The starting design is a 116-residue nanobody (VHH) modelled against the strands and an adjoining loop of a bacterial HicA family toxin from a type II toxin-antitoxin system.

Target sequence: MKIPRNLSGKELVKILEKFGYEVSRKKGSHVRLTHFQKGLHITIPMHNPLKLGTLSGILTDVSEQLNISKEEILK

Starting design: QLQLVESGGGLVQAGGSLRLSCTASGSTSLMGWFRQGPGKEREFVAVINVDSGKTYYVDSVKGRFTISRDNAKNTLYLQMNSLKSEDTAVYYCAAVASSNPDYPYWGKGTRVTVSS

The predicted pose of the binder on its target:
């Protein structure tokens, strides 16, 4: 699949909120997301845009945490 | 550390209503309810994001239960309507402290029994 080259941290947070993550802490340029039901955590840099390596790494982590594809996360 | 104190449990007839309360001793970012029925694993019921007010529910309670929060009293509520026997459980308040978002805190639970 094609990883978007212009996705911001803010937009990624909104995407992940659809999957049960919620902002639980803000620190500097980073936000901490907590999946309350599953007890899962992820950190998002609030850059615009996210570097592609950073975005790809976050998508891999969420994919593993939720056992869903990157395509489903980005749909 | 963050302390959570539940109240409002009891015995109620099917179709009835109860309101559970949970008071937190400190600042929270997420608060919610889990329940454990007889012989079952603890399951998620509902959560509210303290800052945004967004709520999420397990499908089995949608339309019947409402989670809400009184910010001034630092108190979480669960309004339970149209109760069914399968809602019988110990209900636990859970919260994520603003200062340590990775460490969930749990109350001792309040028992809800729904009789037919």
């Amino acid at each position: 699949m094609k990883i978007p080259r212009n996705l911001s941290g803010k937009e990624l947070v909104k995407i992940l909120e659809k999957f049960g993550y919620e902002v639980s802490r803000k620190k500097g340029s980073h936000v901490r997301l907590t999946h309350f039901q599953k007890g899962l955590h992820i950190t998002i840099p609030m850059h615009n845009p996210l570097k592609l390596g950073t975005l790809s790494g976050i998508l891999t982590d969420v994919s593993e945490q939720l056992n869903i594809s990157k395509e489903e996360i980005l749909k | 550390q963050l302390q959570l104190v539940e109240s409002g449990g009891g015995l109620v007839q099917a179709g009835g209503s109860l309101r559970l309360s949970c008071t937190a001793s400190g600042s929270t970012s997420l608060m919610g309810w889990f329940r454990q029925g007889p012989g079952k694993e603890r399951e998620f019921v509902a959560v509210i994001n303290v800052d945004s007010g967004k709520t999420y529910y397990v499908d089995s309670v949608k339309g019947r239960f409402t989670i809400s929060r009184d910010n001034a009293k630092n108190t979480l509520y669960l309004q339970m309507n149209s109760l069914k026997s399968e809602d019988t459980a110990v209900y636990y308040c859970a919260a994520v402290a603003s200062s340590n978002p990775d460490y969930p805190y749990w109350g001792k639970g309040t028992r809800v029994t729904v009789s037919s």

All structures and binding outcomes here are computed, and none has been checked by experiment. Residues are numbered sequentially along each chain, without an antibody numbering scheme, and belong to the binder unless marked as the target's.

Target F36, in the loop, lies among the binder's L30, F34, F44, V47, A94 and V96. Polar contacts surround this hydrophobic cluster. K54 forms a salt bridge with E17 on a target helix, N49 and Y56 hydrogen-bond to target E22, and S29 bonds to the backbone of target S24. P101 rests against target S24, R25 and R32, while D102 pairs with target R32 and hydrogen-bonds to target H41. Each design is made from, and compared with, the best one so far, called the incumbent.

With S29N+G32A, the binder may well bind the target less avidly, according to the prediction. In the incumbent, S29 bonds to the backbone of target S24 and G32 grazes target F36. Both replacements add bulk and could crowd these sites, but the design cannot be placed reliably and neither can be singled out.

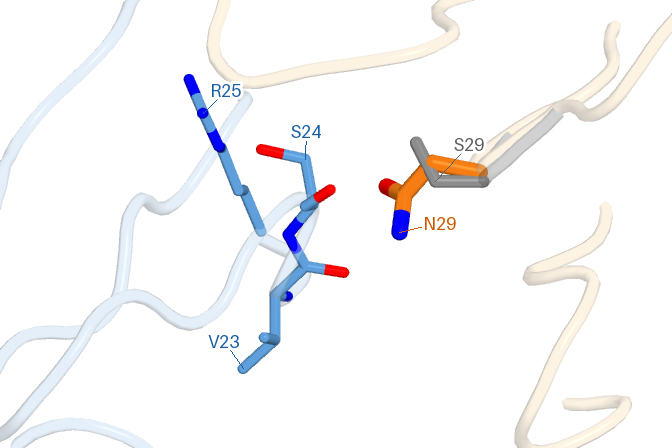
S29N laid onto the incumbent's pose, with the old side chain gray, the new one orange and target V23, S24 and R25 blue. In every panel, a dashed line is a polar contact in that particular model; the discussion ignores those that don't recur across predictions.

One would expect K54N+P101R to bind about as tightly as the incumbent. N54 gives up the salt bridge to target E17, and R101 keeps none of the proline's packing. The binder shifts, losing some contacts with target F36 while gaining others, including a backbone hydrogen bond from S98 to target R25. These gains may offset the losses. The incumbent stays.

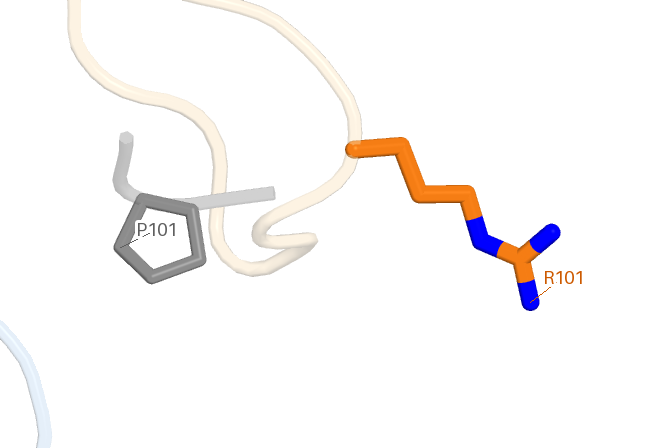
P101R, with the old binder laid onto the new pose and no target residue near enough to draw.

Once A95M+P101E is made, the predicted interaction is undermined. A95 only brushes target F36, whereas P101 lies against target S24, R25 and R32. Glutamate might seem suited to those arginines, but no dependable pose emerges. Either the loss of the rigid proline or the bulk of methionine could be responsible.

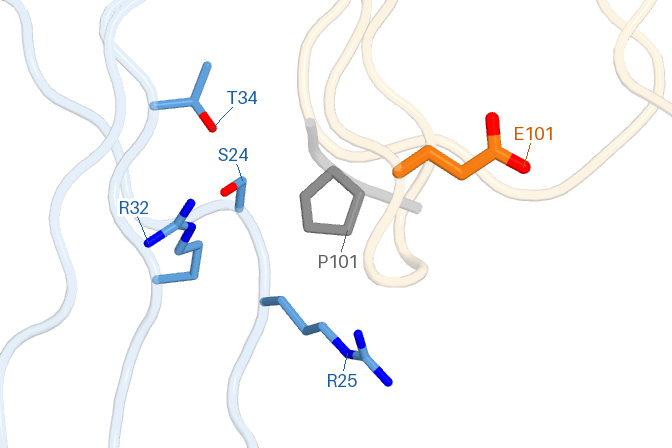
P101E laid onto the incumbent's pose beside target S24, R25, R32 and T34.

With Y56F+S99T in place, the binder is predicted to bind much as before. Lacking the hydroxyl, F56 loses the hydrogen bonds to target E22 and the backbone of target E17. T99, like serine, scarcely reaches target R25, and F34 gains contact with target Q37. The tyrosine's bonds appear dispensable here, but the design is not retained.

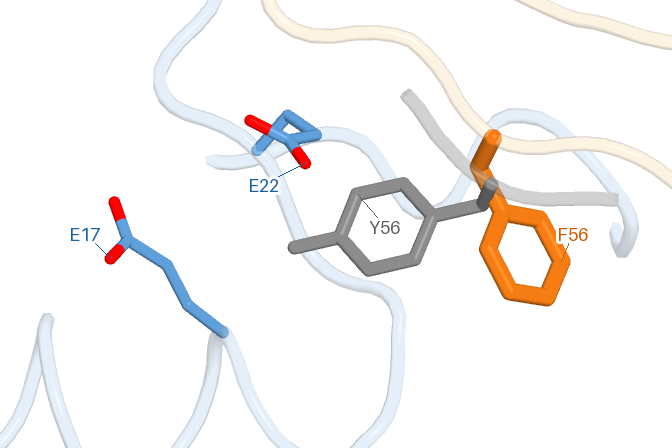
Y56F with target E17 and E22.

In terms of computed binding, N49K+D102K is a step backward. The design has no trustworthy pose. Lysine at 102 puts a positive charge where aspartate paired with target R32, so repulsion is plausible, although disturbing the bond between N49 and target E22 may also matter.

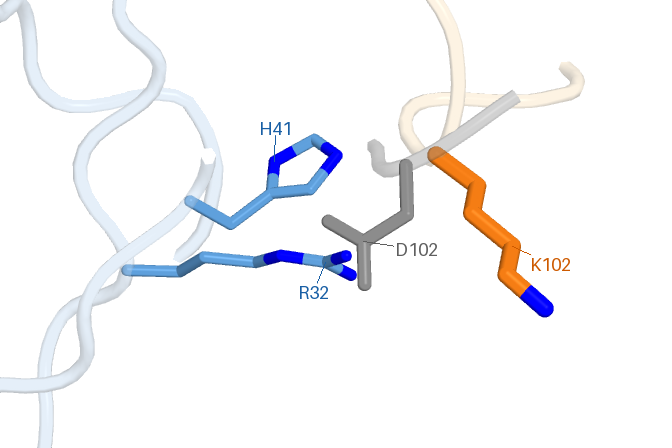
D102K with target R32 and H41.

The predicted affinity of P101Q+D102L is lower than the incumbent's. The pair removes both the proline ring and the carboxylate that engages target R32 and H41. The new contacts are uncertain, but a leucine side chain can supply neither a salt bridge nor a hydrogen bond.

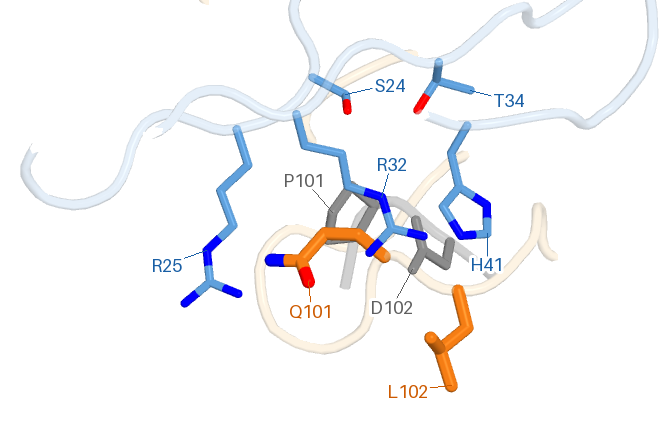
P101Q+D102L among target S24, R25, R32, T34 and H41.

With K54R+V96I, the modelled binder may well bind more avidly. Where lysine paired with target E17 alone, the longer arginine, with its broad guanidinium group, forms salt bridges with both target E17 and E22 and lies against them. I96 keeps the contact with target F36 and extends to target T34. Y56 lets go of target E22, while D102 adds a backbone hydrogen bond to target H41. Either replacement could contribute, and both pass into the new incumbent.

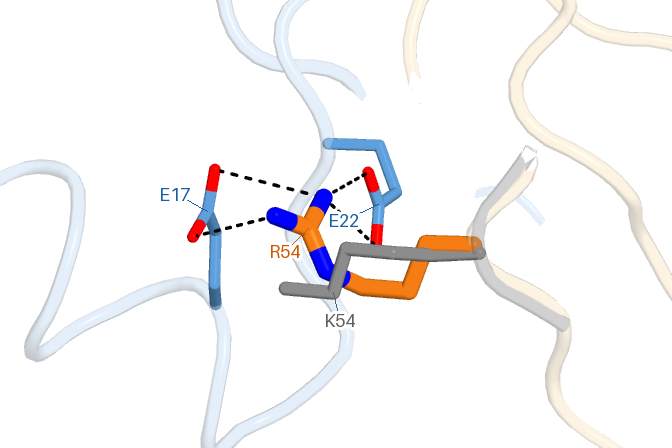
K54R with target E17 and E22.

One would expect S29D+A95V to bind about as tightly as this incumbent. D29 loses the serine's hold on target S24, and V95 makes no lasting contact. The binder shifts, with N49 and Y56 gaining contacts to target E22 as L30, F34 and P101 each shed one elsewhere. The exchange seems roughly even, and the incumbent is unchanged.

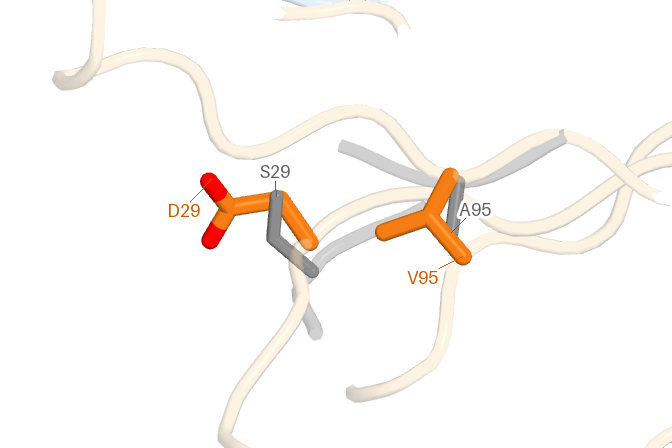
S29D+A95V, with the old binder laid onto the new pose and no target residue within drawing range.

Once L30N+S99D is made, the computed interaction is severely weakened. L30 spans target E22, T34 and F36, while S99 only skims target R25. The design cannot be positioned with confidence. A polar amide in the hydrophobic cluster is the likelier cause, though it is not tested alone.

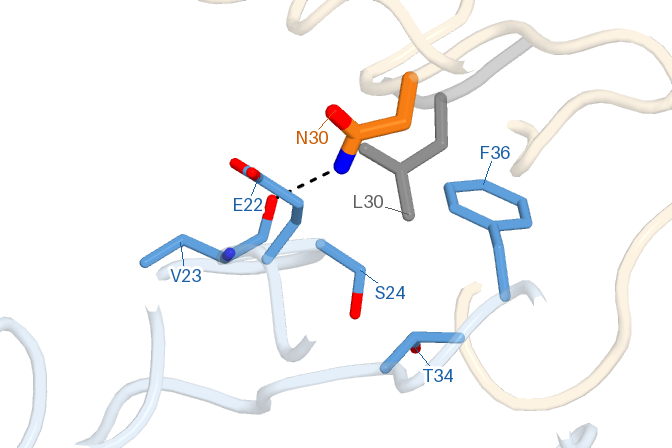
L30N among target E22, V23, S24, T34 and F36.

With N49W+P101D in place, the binder is predicted to bind far more loosely. A bulky indole replaces the small amide bonded to target E22, and aspartate replaces the proline that rests on target S24, R25 and R32. Crowding and a more flexible loop are both possible, but there is no reliable pose to distinguish them.

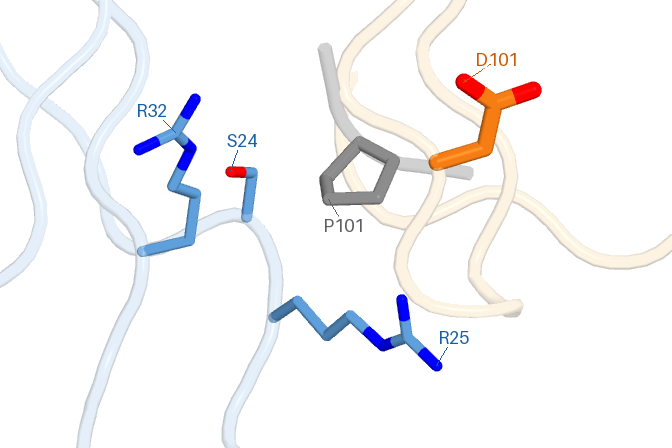
P101D laid onto the incumbent's pose beside target S24, R25 and R32.

In terms of predicted binding, P104R is an improvement over the incumbent. Proline makes no persistent target contact here. Arginine hydrogen-bonds to the backbone of target F36 and Q37 and lies against target G39, while F34 gains contact with target Q37. A long side chain with several hydrogen-bond donors appears well matched to the carbonyls of this loop. P104R joins K54R+V96I in the incumbent.

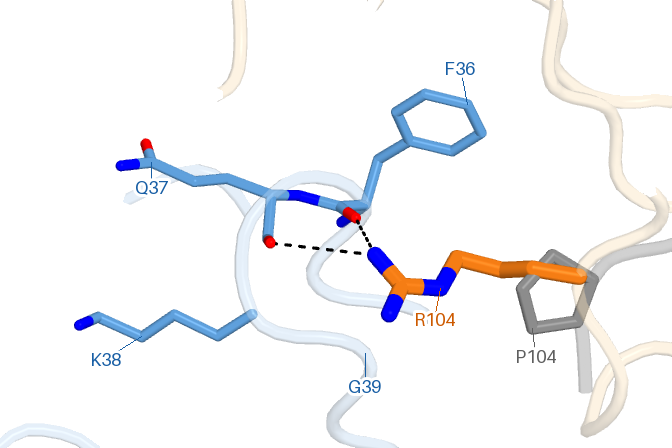
P104R with target F36, Q37, K38 and G39.

The predicted affinity of S29A+I96V falls far below the incumbent's. The binder adopts a different pose, with A29 grazing target R32 and V96 moving from the isoleucine's site at target T34 and F36 to target G39. Alanine lacks the hydroxyl to bond with the backbone of target S24, which may release an anchor, but this design does not separate the two replacements.

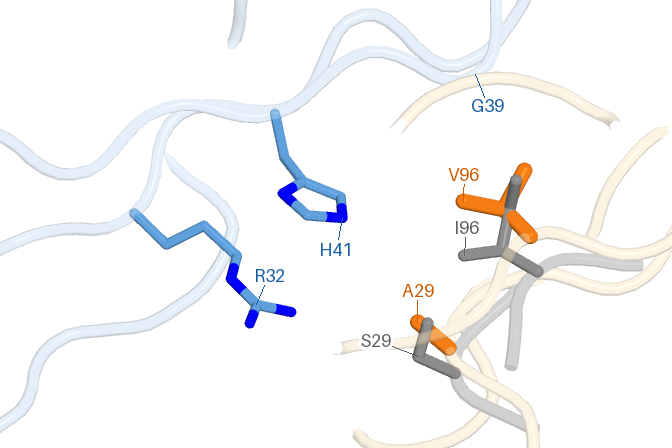
S29A+I96V, with the old binder laid onto the new pose near target R32, G39 and H41.

With S29A+P101T, the modelled binder may well bind much less avidly. Both original residues touch target S24, so their joint replacement could loosen the hold on that strand at two points. The new pose is too uncertain to confirm this.

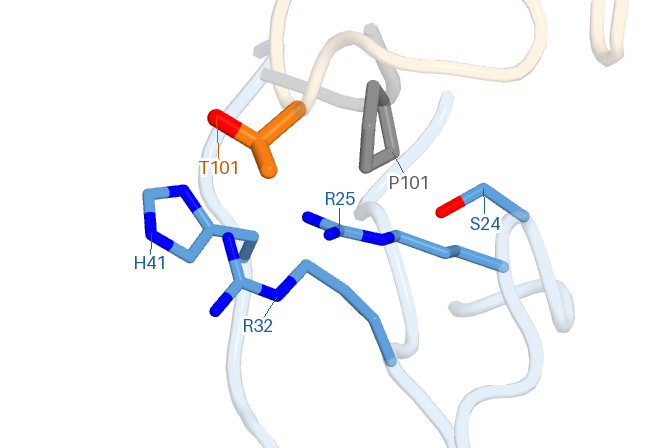
P101T with target S24, R25, R32 and H41.

One would expect S29E to bind more weakly than the incumbent. Glutamate still touches target S24 but loses the hydrogen bond to its backbone. N49 also loses its bond to target E22, and P101 comes away from target S24 and R32. The longer side chain apparently disturbs how the binder sits, with less compensation than in S29D+A95V.

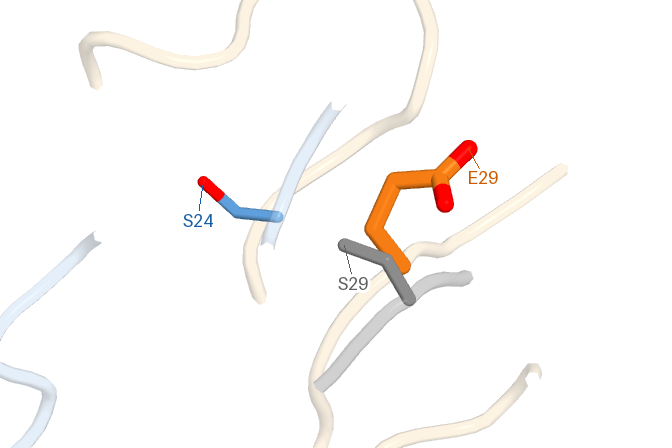
S29E with target S24.

Once I96V+Y103I is made, the predicted interaction is strengthened. V96 keeps target F36 but no longer reaches target T34, and neither tyrosine nor isoleucine at 103 holds a steady target contact, so the contacts do not explain the gain. Valine is evidently acceptable at 96, which points toward S29A as the liability in S29A+I96V. This design becomes the incumbent, returning position 96 to its starting residue.

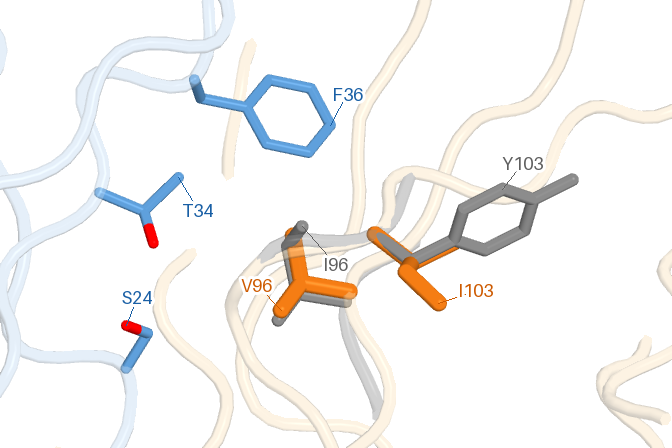
I96V+Y103I with target S24, T34 and F36.

With V47A+D102S in place, the binder is predicted to bind more loosely. S102 retains a backbone hydrogen bond to target H41 but loses its other contacts there, and a hydrogen bond replaces the salt bridge to target R32. A47 still touches target F36, although F44 no longer does. Added contacts from Y56 and R104 seem insufficient to make up for the lost charge pairing and packing.

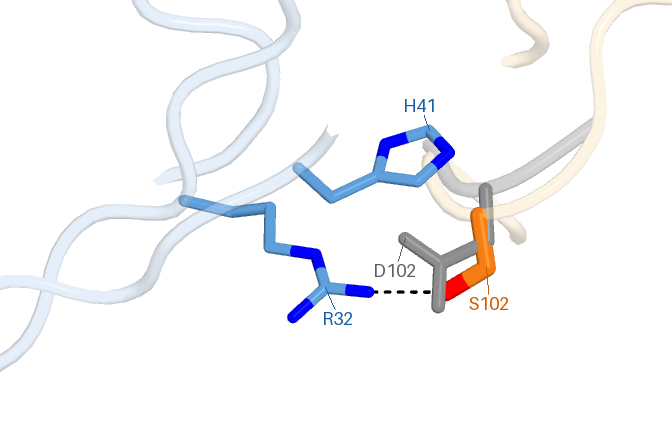
D102S with target R32 and H41.

In terms of computed binding, N49D+S99M is a large step backward. In the incumbent, N49 bonds to target E22 and the backbone of target V23, while S99 hardly meets target R25. Aspartate lacks the amide donor and would bring a negative charge toward target E22. That mismatch is a reasonable explanation, but no secure pose is found and methionine may share the responsibility.

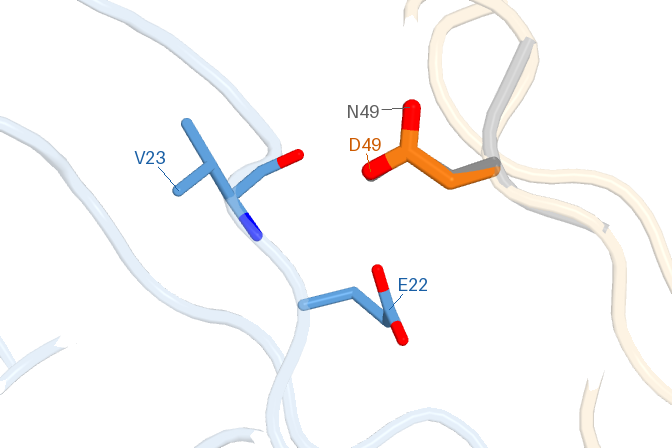
N49D laid onto the incumbent's pose beside target E22 and V23.

The predicted affinity of R104N declines from that of the incumbent. Asparagine loses the bonds to the backbone of target F36 and Q37 and only brushes target G39, and D102 loses its backbone bond to target H41. Since asparagine can also donate hydrogen bonds, the advantage of arginine probably depends on its reach.

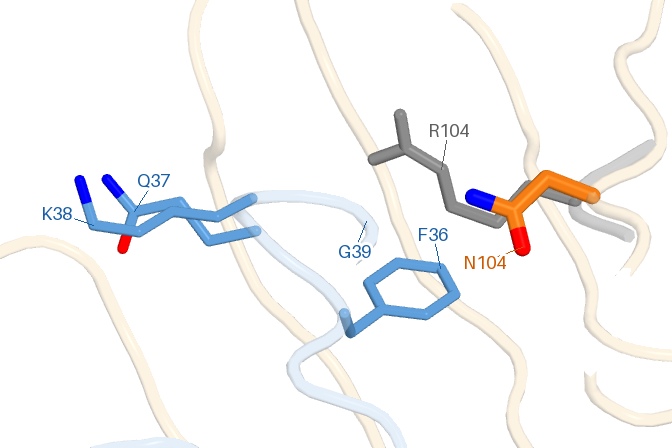
R104N with target F36, Q37, K38 and G39.

The best design of the series is the one obtained with I96V+Y103I, which differs from the start by K54R+Y103I+P104R. It ranks far above the starting design in predicted binding, and its interface is modelled with moderate confidence.

Final design: QLQLVESGGGLVQAGGSLRLSCTASGSTSLMGWFRQGPGKEREFVAVINVDSGRTYYVDSVKGRFTISRDNAKNTLYLQMNSLKSEDTAVYYCAAVASSNPDIRYWGKGTRVTVSS

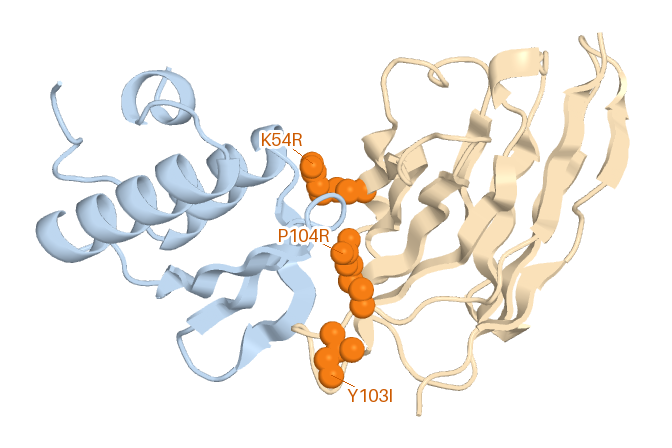
The whole final complex, with the target pale blue, the binder pale orange and side chains that differ from the start as orange spheres.

The predictions favor a binder that surrounds target F36 with hydrophobic side chains, here L30, F34, F44, V47, A94 and valine or isoleucine at 96. Around this cluster, they favor chemistry that complements each patch of the target: arginine at 54 for the acidic target E17 and E22, a neutral amide at 49 for target E22 and V23, and aspartate at 102 for target R32 and H41. Serine at 29 and proline at 101 hold the strand around target S24. Arginine at 104, which reaches the backbone of target F36 and Q37, has the most direct support, since it outranks both proline and asparagine in single replacements. Isoleucine at 103 accompanies a gain without an evident contact.

The predictions argue against a polar residue at 30, alanine or glutamate at 29, a charged or bulky residue at 49, and loss of the negative charge at 102, although most of this evidence comes from paired replacements. Designs that replace P101 also fare worse, except for one with arginine in which the pose shifts. The hydroxyl of Y56 appears less important, and there is no predicted advantage in removing it.